# Reading a minibinder interface, one side chain at a time

The target is the dihydrolipoyllysine-residue acetyltransferase component of the acetoin cleaving system.

Target sequence: MAIAHRRIGTGPLRVIVLHDWFGTSANWGSVLDHLDPEGFSYAFLDYRGYGERRDVAGRYSLPEIADDVLELADQLGWDTFSLLGHSMGGKAVQQVLVRAPERIEKLIGLAPVPASPYAMDDQTHALFHGAAEDPEKRRTILDLVTGNRASRHWLDRMVAHSLAVSRPEAFAAYLASWQPADLSAAVKGNTVPVLVLVGEYDLALTAEVMRATWQAWYPNCRIVTIPGSGHYPPHETPVAFATEVEAFLRA

Starting minibinder: RRLTRAEFDALKQLIVYYYHFYYNPDTDGIDDALEDARETLEKYPDHEDIAFAAEIAIAFLERKRRARQ

A model of the two together, with the target as the first chain:
Amino acid sequence: MAIAHRRIGTGPLRVIVLHDWFGTSANWGSVLDHLDPEGFSYAFLDYRGYGERRDVAGRYSLPEIADDVLELADQLGWDTFSLLGHSMGGKAVQQVLVRAPERIEKLIGLAPVPASPYAMDDQTHALFHGAAEDPEKRRTILDLVTGNRASRHWLDRMVAHSLAVSRPEAFAAYLASWQPADLSAAVKGNTVPVLVLVGEYDLALTAEVMRATWQAWYPNCRIVTIPGSGHYPPHETPVAFATEVEAFLRA
Amino acid sequence: RRLTRAEFDALKQLIVYYYHFYYNPDTDGIDDALEDARETLEKYPDHEDIAFAAEIAIAFLERKRRARQ
Repeated sequence: MAIAHRRIGTGPLRVIVLHDWFGTSANWGSVLDHLDPEGFSYAFLDYRGYGERRDVAGRYSLPEIADDVLELADQLGWDTFSLLGHSMGGKAVQQVLVRAPERIEKLIGLAPVPASPYAMDDQTHALFHGAAEDPEKRRTILDLVTGNRASRHWLDRMVAHSLAVSRPEAFAAYLASWQPADLSAAVKGNTVPVLVLVGEYDLALTAEVMRATWQAWYPNCRIVTIPGSGHYPPHETPVAFATEVEAFLRA
Repeated sequence: RRLTRAEFDALKQLIVYYYHFYYNPDTDGIDDALEDARETLEKYPDHEDIAFAAEIAIAFLERKRRARQ
């Protein structure tokens, strides 16, 4: 059974792309118009319980995402490839790296959750763990991570999309997997080239967090702050996002 | 309703202090962070979100400072 995914391009630089907690393989804003299809081959995965794989049963966990990424790479005939992970997908790409380090050429985190357990005060914990079937909690999270700058219309559309394309039990289970998981000992010292992209207006996943986590553990890690963007550069600043990603992958 | 730029910067700084000392509990600067968090609470006592974030940051930083002894 083929793993459903979205493809852009036929170029020699191979990238598997992992979406965030609210997203899918299709929810990347206008960035898809700015990716170079001749230089790169992008494969955008849907996690089990999400998007085109909404009805695919699973454990809804980071290790399962890693298994599916590696199966997708095998289906594509990609012996080696780079990874791009957004938010929870940024933690998921590290699970893939730990599982199959010899297959990973470069790693990109977009506002990525670090390898360590993600720290939450009691209020944040209640907000995130209560959001699976609560549209207002989902909207509050999106508004927080975009710096209280996004239009009501954009927030409402993102919430409606997230509720439509993900199973609530999968949404909750992924949080229960990514929030407490600790991969930090396993990734520390890994020399893979890493780019971390963070939005200037992201209140949850800041450059300071990335310096204390990603950059402390990966000796070849560079952090770039994207001006004018929060947690969703593909929607908020798509040209700058695509430019930074492809420059890093070509280097 | 919407955060002004100054309010956004204040709120972000409180969150930054929380995570900085969460990940680096033994690093320098905790007294300066506490002073700044308390000044922020005094400046925005009626801004519900900022005041709450400041109270959380202060309580957390005080606990971490005591733990260094």

Nothing here is measured at the bench: structures and effects on binding alike are computed predictions.

## The opening loop and helix 3

What happens when L3H puts a histidine in the binder's opening loop?

Result: Predicted affinity decreases sharply, and the starting design remains the incumbent. Leu3 rests against the target's Asn148 and hydrogen-bonds to it through its backbone. With histidine, the binder cannot be placed reliably on the target. Histidine has the same backbone groups to offer, so the trouble probably lies in its more polar side chain.

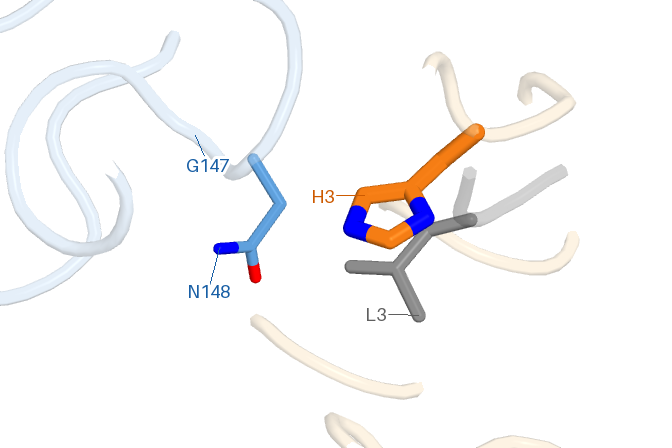
The L3H edit beside target Gly147 and Asn148, with the old side chain in gray, the new one in orange and the target's residues in blue. These views use one predicted model apiece and draw its polar contacts as dashes; some don't hold up in repeat predictions, and the text doesn't count them.

What does D49K, a charge reversal on helix 3, do?

Result: Predicted affinity is essentially unchanged, and the edit is not kept. The binder's Asp49 has no steady partner on the target, and lysine only grazes the target's Asp143 and Asn148. The position seems too peripheral for either charge to matter much.

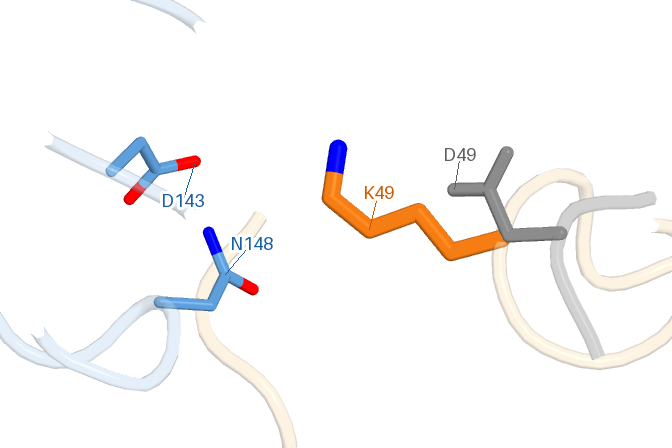
The D49K edit, with target Asp143 and Asn148.

## Along helix 1

How does the candidate with F8W, a larger aromatic ring on helix 1, fare?

Result: There is a large decrease in predicted affinity, so the incumbent stands. The binder's Phe8 nestles against the target's Gly147, Tyr201 and Leu203, whereas the tryptophan candidate has no dependable bound arrangement. A plausible reading is that this largely nonpolar spot lacks room for a double ring.

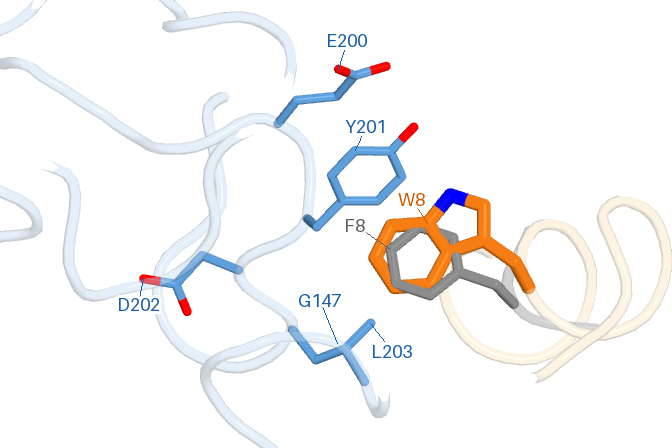
The F8W edit among target Gly147, Glu200, Tyr201, Asp202 and Leu203.

What about A6E, which adds a negative charge early in the same helix?

Result: Predicted affinity decreases steeply, and alanine stays. The binder's Ala6 makes no lasting contact with the target, yet the glutamate candidate cannot be positioned with confidence. The contacts do not explain this outcome.

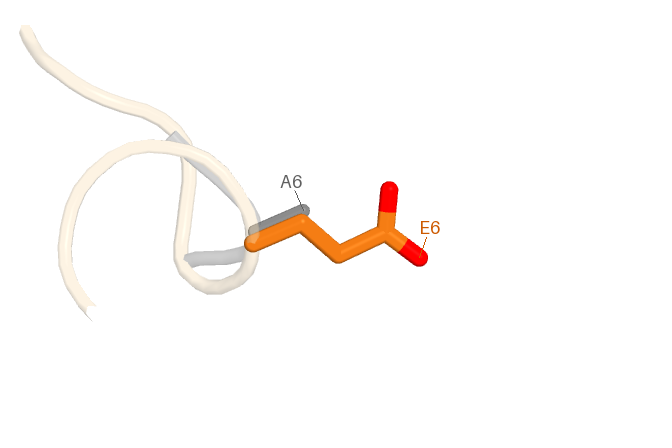
The A6E edit, with no target residue near enough to be drawn.

What follows when K12H trades a lysine on helix 1 for histidine?

Result: Predicted affinity decreases greatly, and the edit is dropped. Lys12 hydrogen-bonds to the backbone of the target's Glu200 while lying against Leu203 and Thr206. No trustworthy complex emerges with histidine, whose shorter, stiffer side chain may be unable to do both jobs.

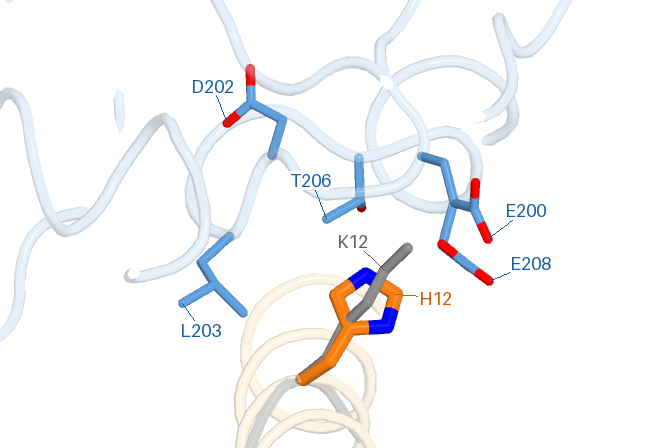
The K12H variant laid onto the earlier design's pose, with target Glu200, Asp202, Leu203, Thr206 and Glu208.

And if K12L makes that position purely hydrophobic?

Result: Again predicted affinity decreases by a wide margin, leaving the incumbent in place. This candidate's position on the target is also uncertain. Leucine could in principle cover the target's Leu203, but its side chain cannot donate the hydrogen bond to Glu200. Both replacements suggest that the site suits lysine's combination of a long carbon stem and a polar tip.

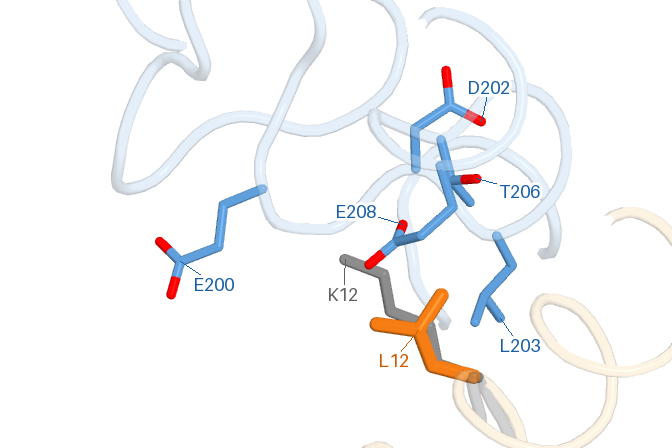
The K12L variant laid onto the earlier design's pose, with target Glu200, Asp202, Leu203, Thr206 and Glu208.

What does F8L, a smaller hydrophobic side chain at position 8, bring?

Result: It brings a sharp decrease in predicted affinity, and Phe8 is retained. The leucine candidate settles into no convincing binding mode. Since tryptophan also fares badly, hydrophobicity alone seems insufficient: the target's Gly147, Tyr201 and Leu203 appear to suit the size and flat shape of a phenyl ring.

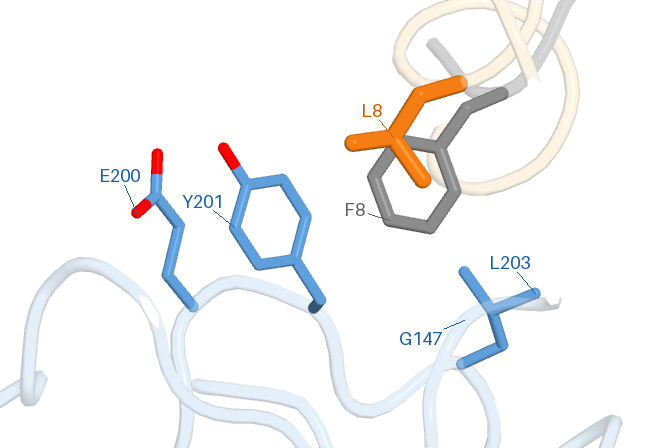
The F8L edit, with target Gly147, Glu200, Tyr201 and Leu203.

## The contacts with target Gln123 and Asn148

What happens when F52D replaces an aromatic ring on helix 3 with a short acid?

Result: Predicted affinity increases, and this candidate becomes the incumbent. The binder's Phe52 leans on the target's Gln123, which Asp52 only brushes. A polar residue may suit the surroundings of a glutamine better than a greasy ring does, although no new bond appears to account for the gain. More contact does not always mean a better prediction.

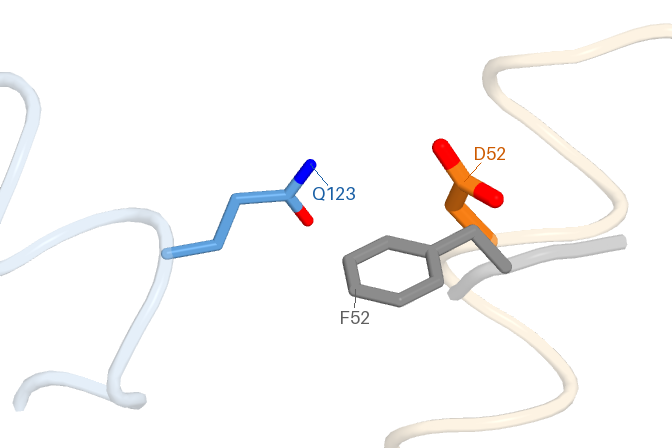
The F52D edit beside target Gln123.

With Asp52 in place, how does L3F in the opening loop compare?

Result: Predicted affinity increases, giving an incumbent that carries both F52D and L3F. Phe3 keeps leucine's backbone hydrogen bond to the target's Asn148 and still rests against that residue. Its broad face may fit there more snugly. Histidine's poor showing at this position suggests that nonpolar character matters, and that a ring alone is not enough.

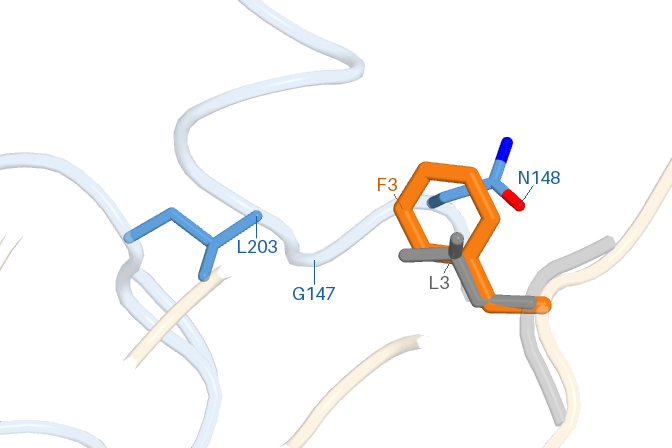
The L3F edit, with target Gly147, Asn148 and Leu203.

## Around target Leu203

Does the same leucine-to-phenylalanine exchange help or hurt on helix 1, as L11F?

Result: Predicted affinity decreases markedly, and Leu11 stays. Leucine sits against the target's Leu203, and phenylalanine keeps that contact while reaching Leu144 as well. Elsewhere, the binder's Arg1 gains a backbone hydrogen bond to target Asn148, but Phe8 loses touch with target Gly147. The added bulk may nudge Phe8 out of place, at a cost the new contacts do not repay.

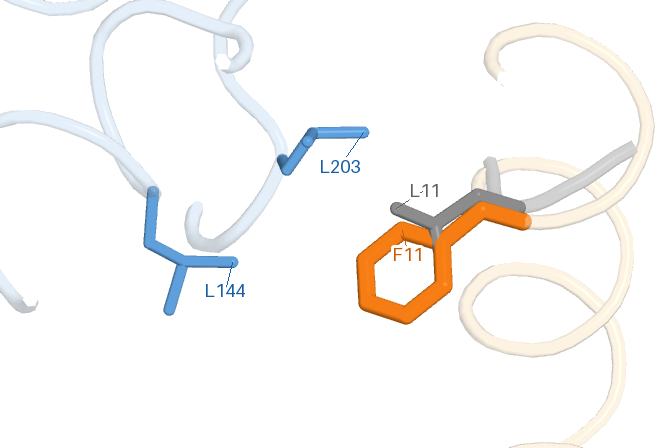
The L11F edit, with target Leu144 and Leu203.

How does F8L fare now that the binder carries Phe3 and Asp52?

Result: Predicted affinity once more decreases steeply, and the incumbent holds. Phe8 still spans the target's Gly147, Tyr201 and Leu203 in this background, and leucine again leaves the binder without a reliable placement. The gains elsewhere apparently cannot compensate for losing this ring.

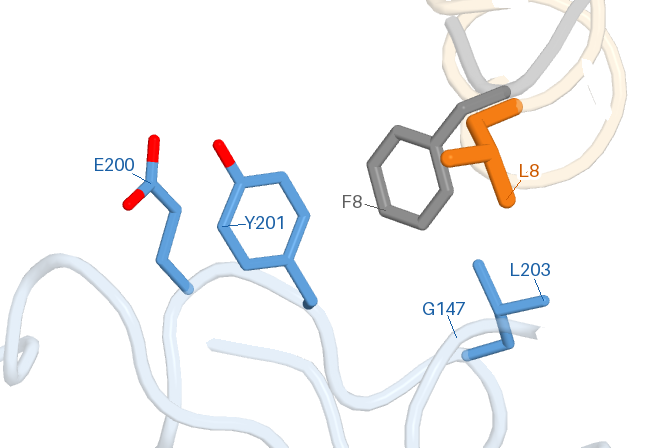
The F8L edit, shown with target Gly147, Glu200, Tyr201 and Leu203.

## The opening loop and its neighbors on helix 1

What comes of R2S, which shortens an arginine in the loop to serine?

Result: Predicted affinity decreases, so Arg2 is kept. Arginine lies along the target's Arg149 and hydrogen-bonds to its backbone. Serine does neither and makes only glancing contact with target Asn148, presumably because it is too short to reach further.

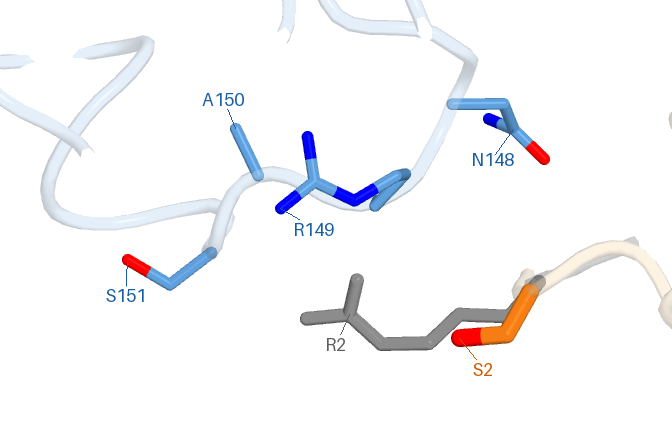
The R2S edit, with target Asn148, Arg149, Ala150 and Ser151.

What if R1Y places a tyrosine at the very start of the chain?

Result: A large decrease in predicted affinity rules this candidate out. Arg1 scarcely meets the target's Asn148, while Tyr1 settles against Arg149. At the same time, the binder's Phe3 loses its backbone hydrogen bond to Asn148, and Phe8 parts from target Gly147. The new contact seems to draw the loop away from a more useful position.

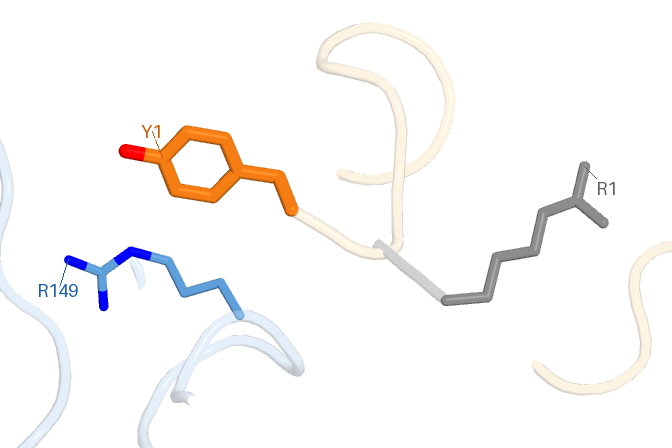
The R1Y edit beside target Arg149, with the old binder laid onto the new pose.

On helix 1, what is the effect of L11S, a small polar replacement?

Result: Predicted affinity decreases heavily, and the incumbent is unchanged. Serine hardly reaches the target's Leu203, which leucine covers, and the backbone hydrogen bond from binder Phe3 to target Asn148 disappears. Taken with L11F, this suggests that position 11 needs a medium-sized hydrophobic residue, large enough to meet Leu203 without crowding its neighbors.

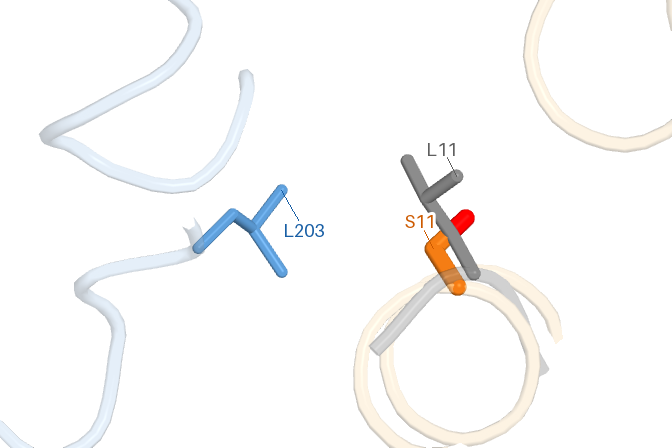
The L11S edit beside target Leu203.

How does the loop respond to R1L, an aliphatic side chain at its tip?

Result: Predicted affinity decreases, though less than with tyrosine, and Arg1 remains. Leu1 also rests on the target's Arg149. The binder's Arg2 gives up its hydrogen bond to that residue's backbone, instead forming a salt bridge with target Asp143 and touching Asn148. Phe3 again loses its backbone hydrogen bond to Asn148. Both edits at position 1 share that loss, making it a likely contributor to their decline.

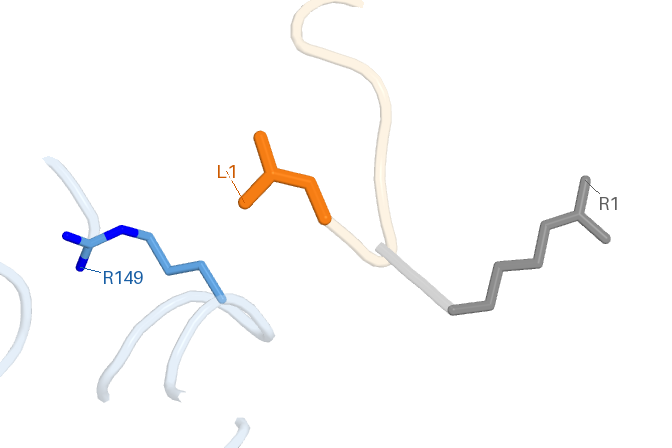
The R1L edit beside target Arg149, with the old binder laid onto the new pose.

## The far end of helix 1 and the loop at target Arg149

What happens when Y19Q exchanges a tyrosine on helix 1 for glutamine?

Result: Predicted affinity increases greatly, and Y19Q joins L3F and F52D in the incumbent. Tyr19 hydrogen-bonds to the backbone of the target's Ala119 and lies against Ala119 and Val209. Gln19 keeps the Val209 contact but directs its hydrogen bonds to the target's Thr206 and the backbone of Ala204. Next door, the binder's His20 now touches and hydrogen-bonds to target Glu208. Glutamine's slim, flexible side chain can both donate and accept hydrogen bonds, which may let the helix fit this stretch more closely.

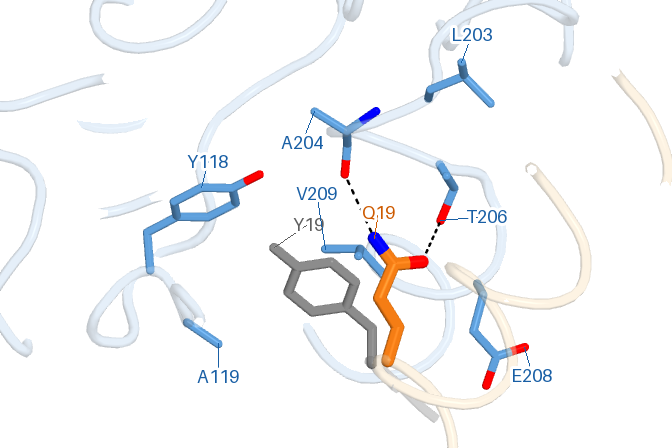
The Y19Q edit among target Tyr118, Ala119, Leu203, Ala204, Thr206, Glu208 and Val209.

What does R2M do, keeping a long side chain in the loop while removing its charge?

Result: Predicted affinity holds about level, and the incumbent keeps Arg2. Methionine gives up arginine's hydrogen bond to the backbone of target Arg149 but lies against that residue. Given the decrease with serine, reaching Arg149 seems to matter more than carrying a positive charge.

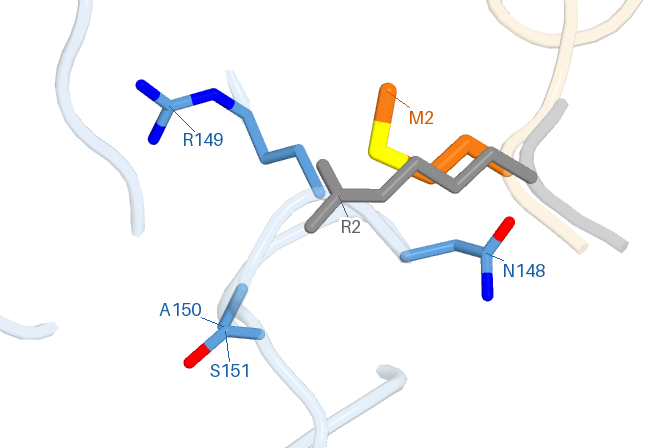
The R2M edit, with target Asn148, Arg149, Ala150 and Ser151.

## The whole interface

The best design in the series carries L3F, Y19Q and F52D, and its predicted affinity is far higher than that of the starting design.

Its sequence: RRFTRAEFDALKQLIVYYQHFYYNPDTDGIDDALEDARETLEKYPDHEDIADAAEIAIAFLERKRRARQ

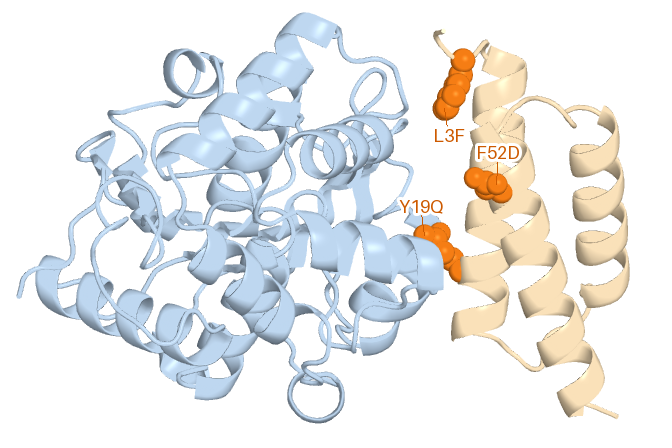
The whole final complex, with the target in pale blue, the binder in pale orange and the side chains that differ from the start as orange spheres.

What, then, does this target want from a binder? The predictions favor a closely fitted cluster around the target's Leu203, supplied by Phe8, Leu11, Lys12 and Ile15 on helix 1. They prefer a phenyl ring at position 8, a medium hydrophobic side chain at 11, and a long donor at 12 that reaches the backbone of target Glu200. Further along, they favor glutamine at 19, bonding to target Ala204 and Thr206, with His20 engaging target Glu208.

In the loop, the predictions favor a nonpolar residue at position 3, phenylalanine over leucine, with its backbone bonded to target Asn148. Position 2 does best with a side chain long enough to reach target Arg149. On helix 3, aspartate is preferred to phenylalanine at 52.

Other modelled contacts are not probed by any edit. Among them, the binder's Arg5 forms a salt bridge with target Glu200 and a hydrogen bond to Tyr201, while its Tyr23 covers target Val209, Ala212 and Thr213.

The predictions argue against resizing positions 8 and 11, shortening Lys12, and placing histidine at 3 or glutamate at 6. They also disfavor tyrosine or leucine at position 1, where a new contact comes at the expense of the backbone hydrogen bond between the binder's Phe3 and the target's Asn148.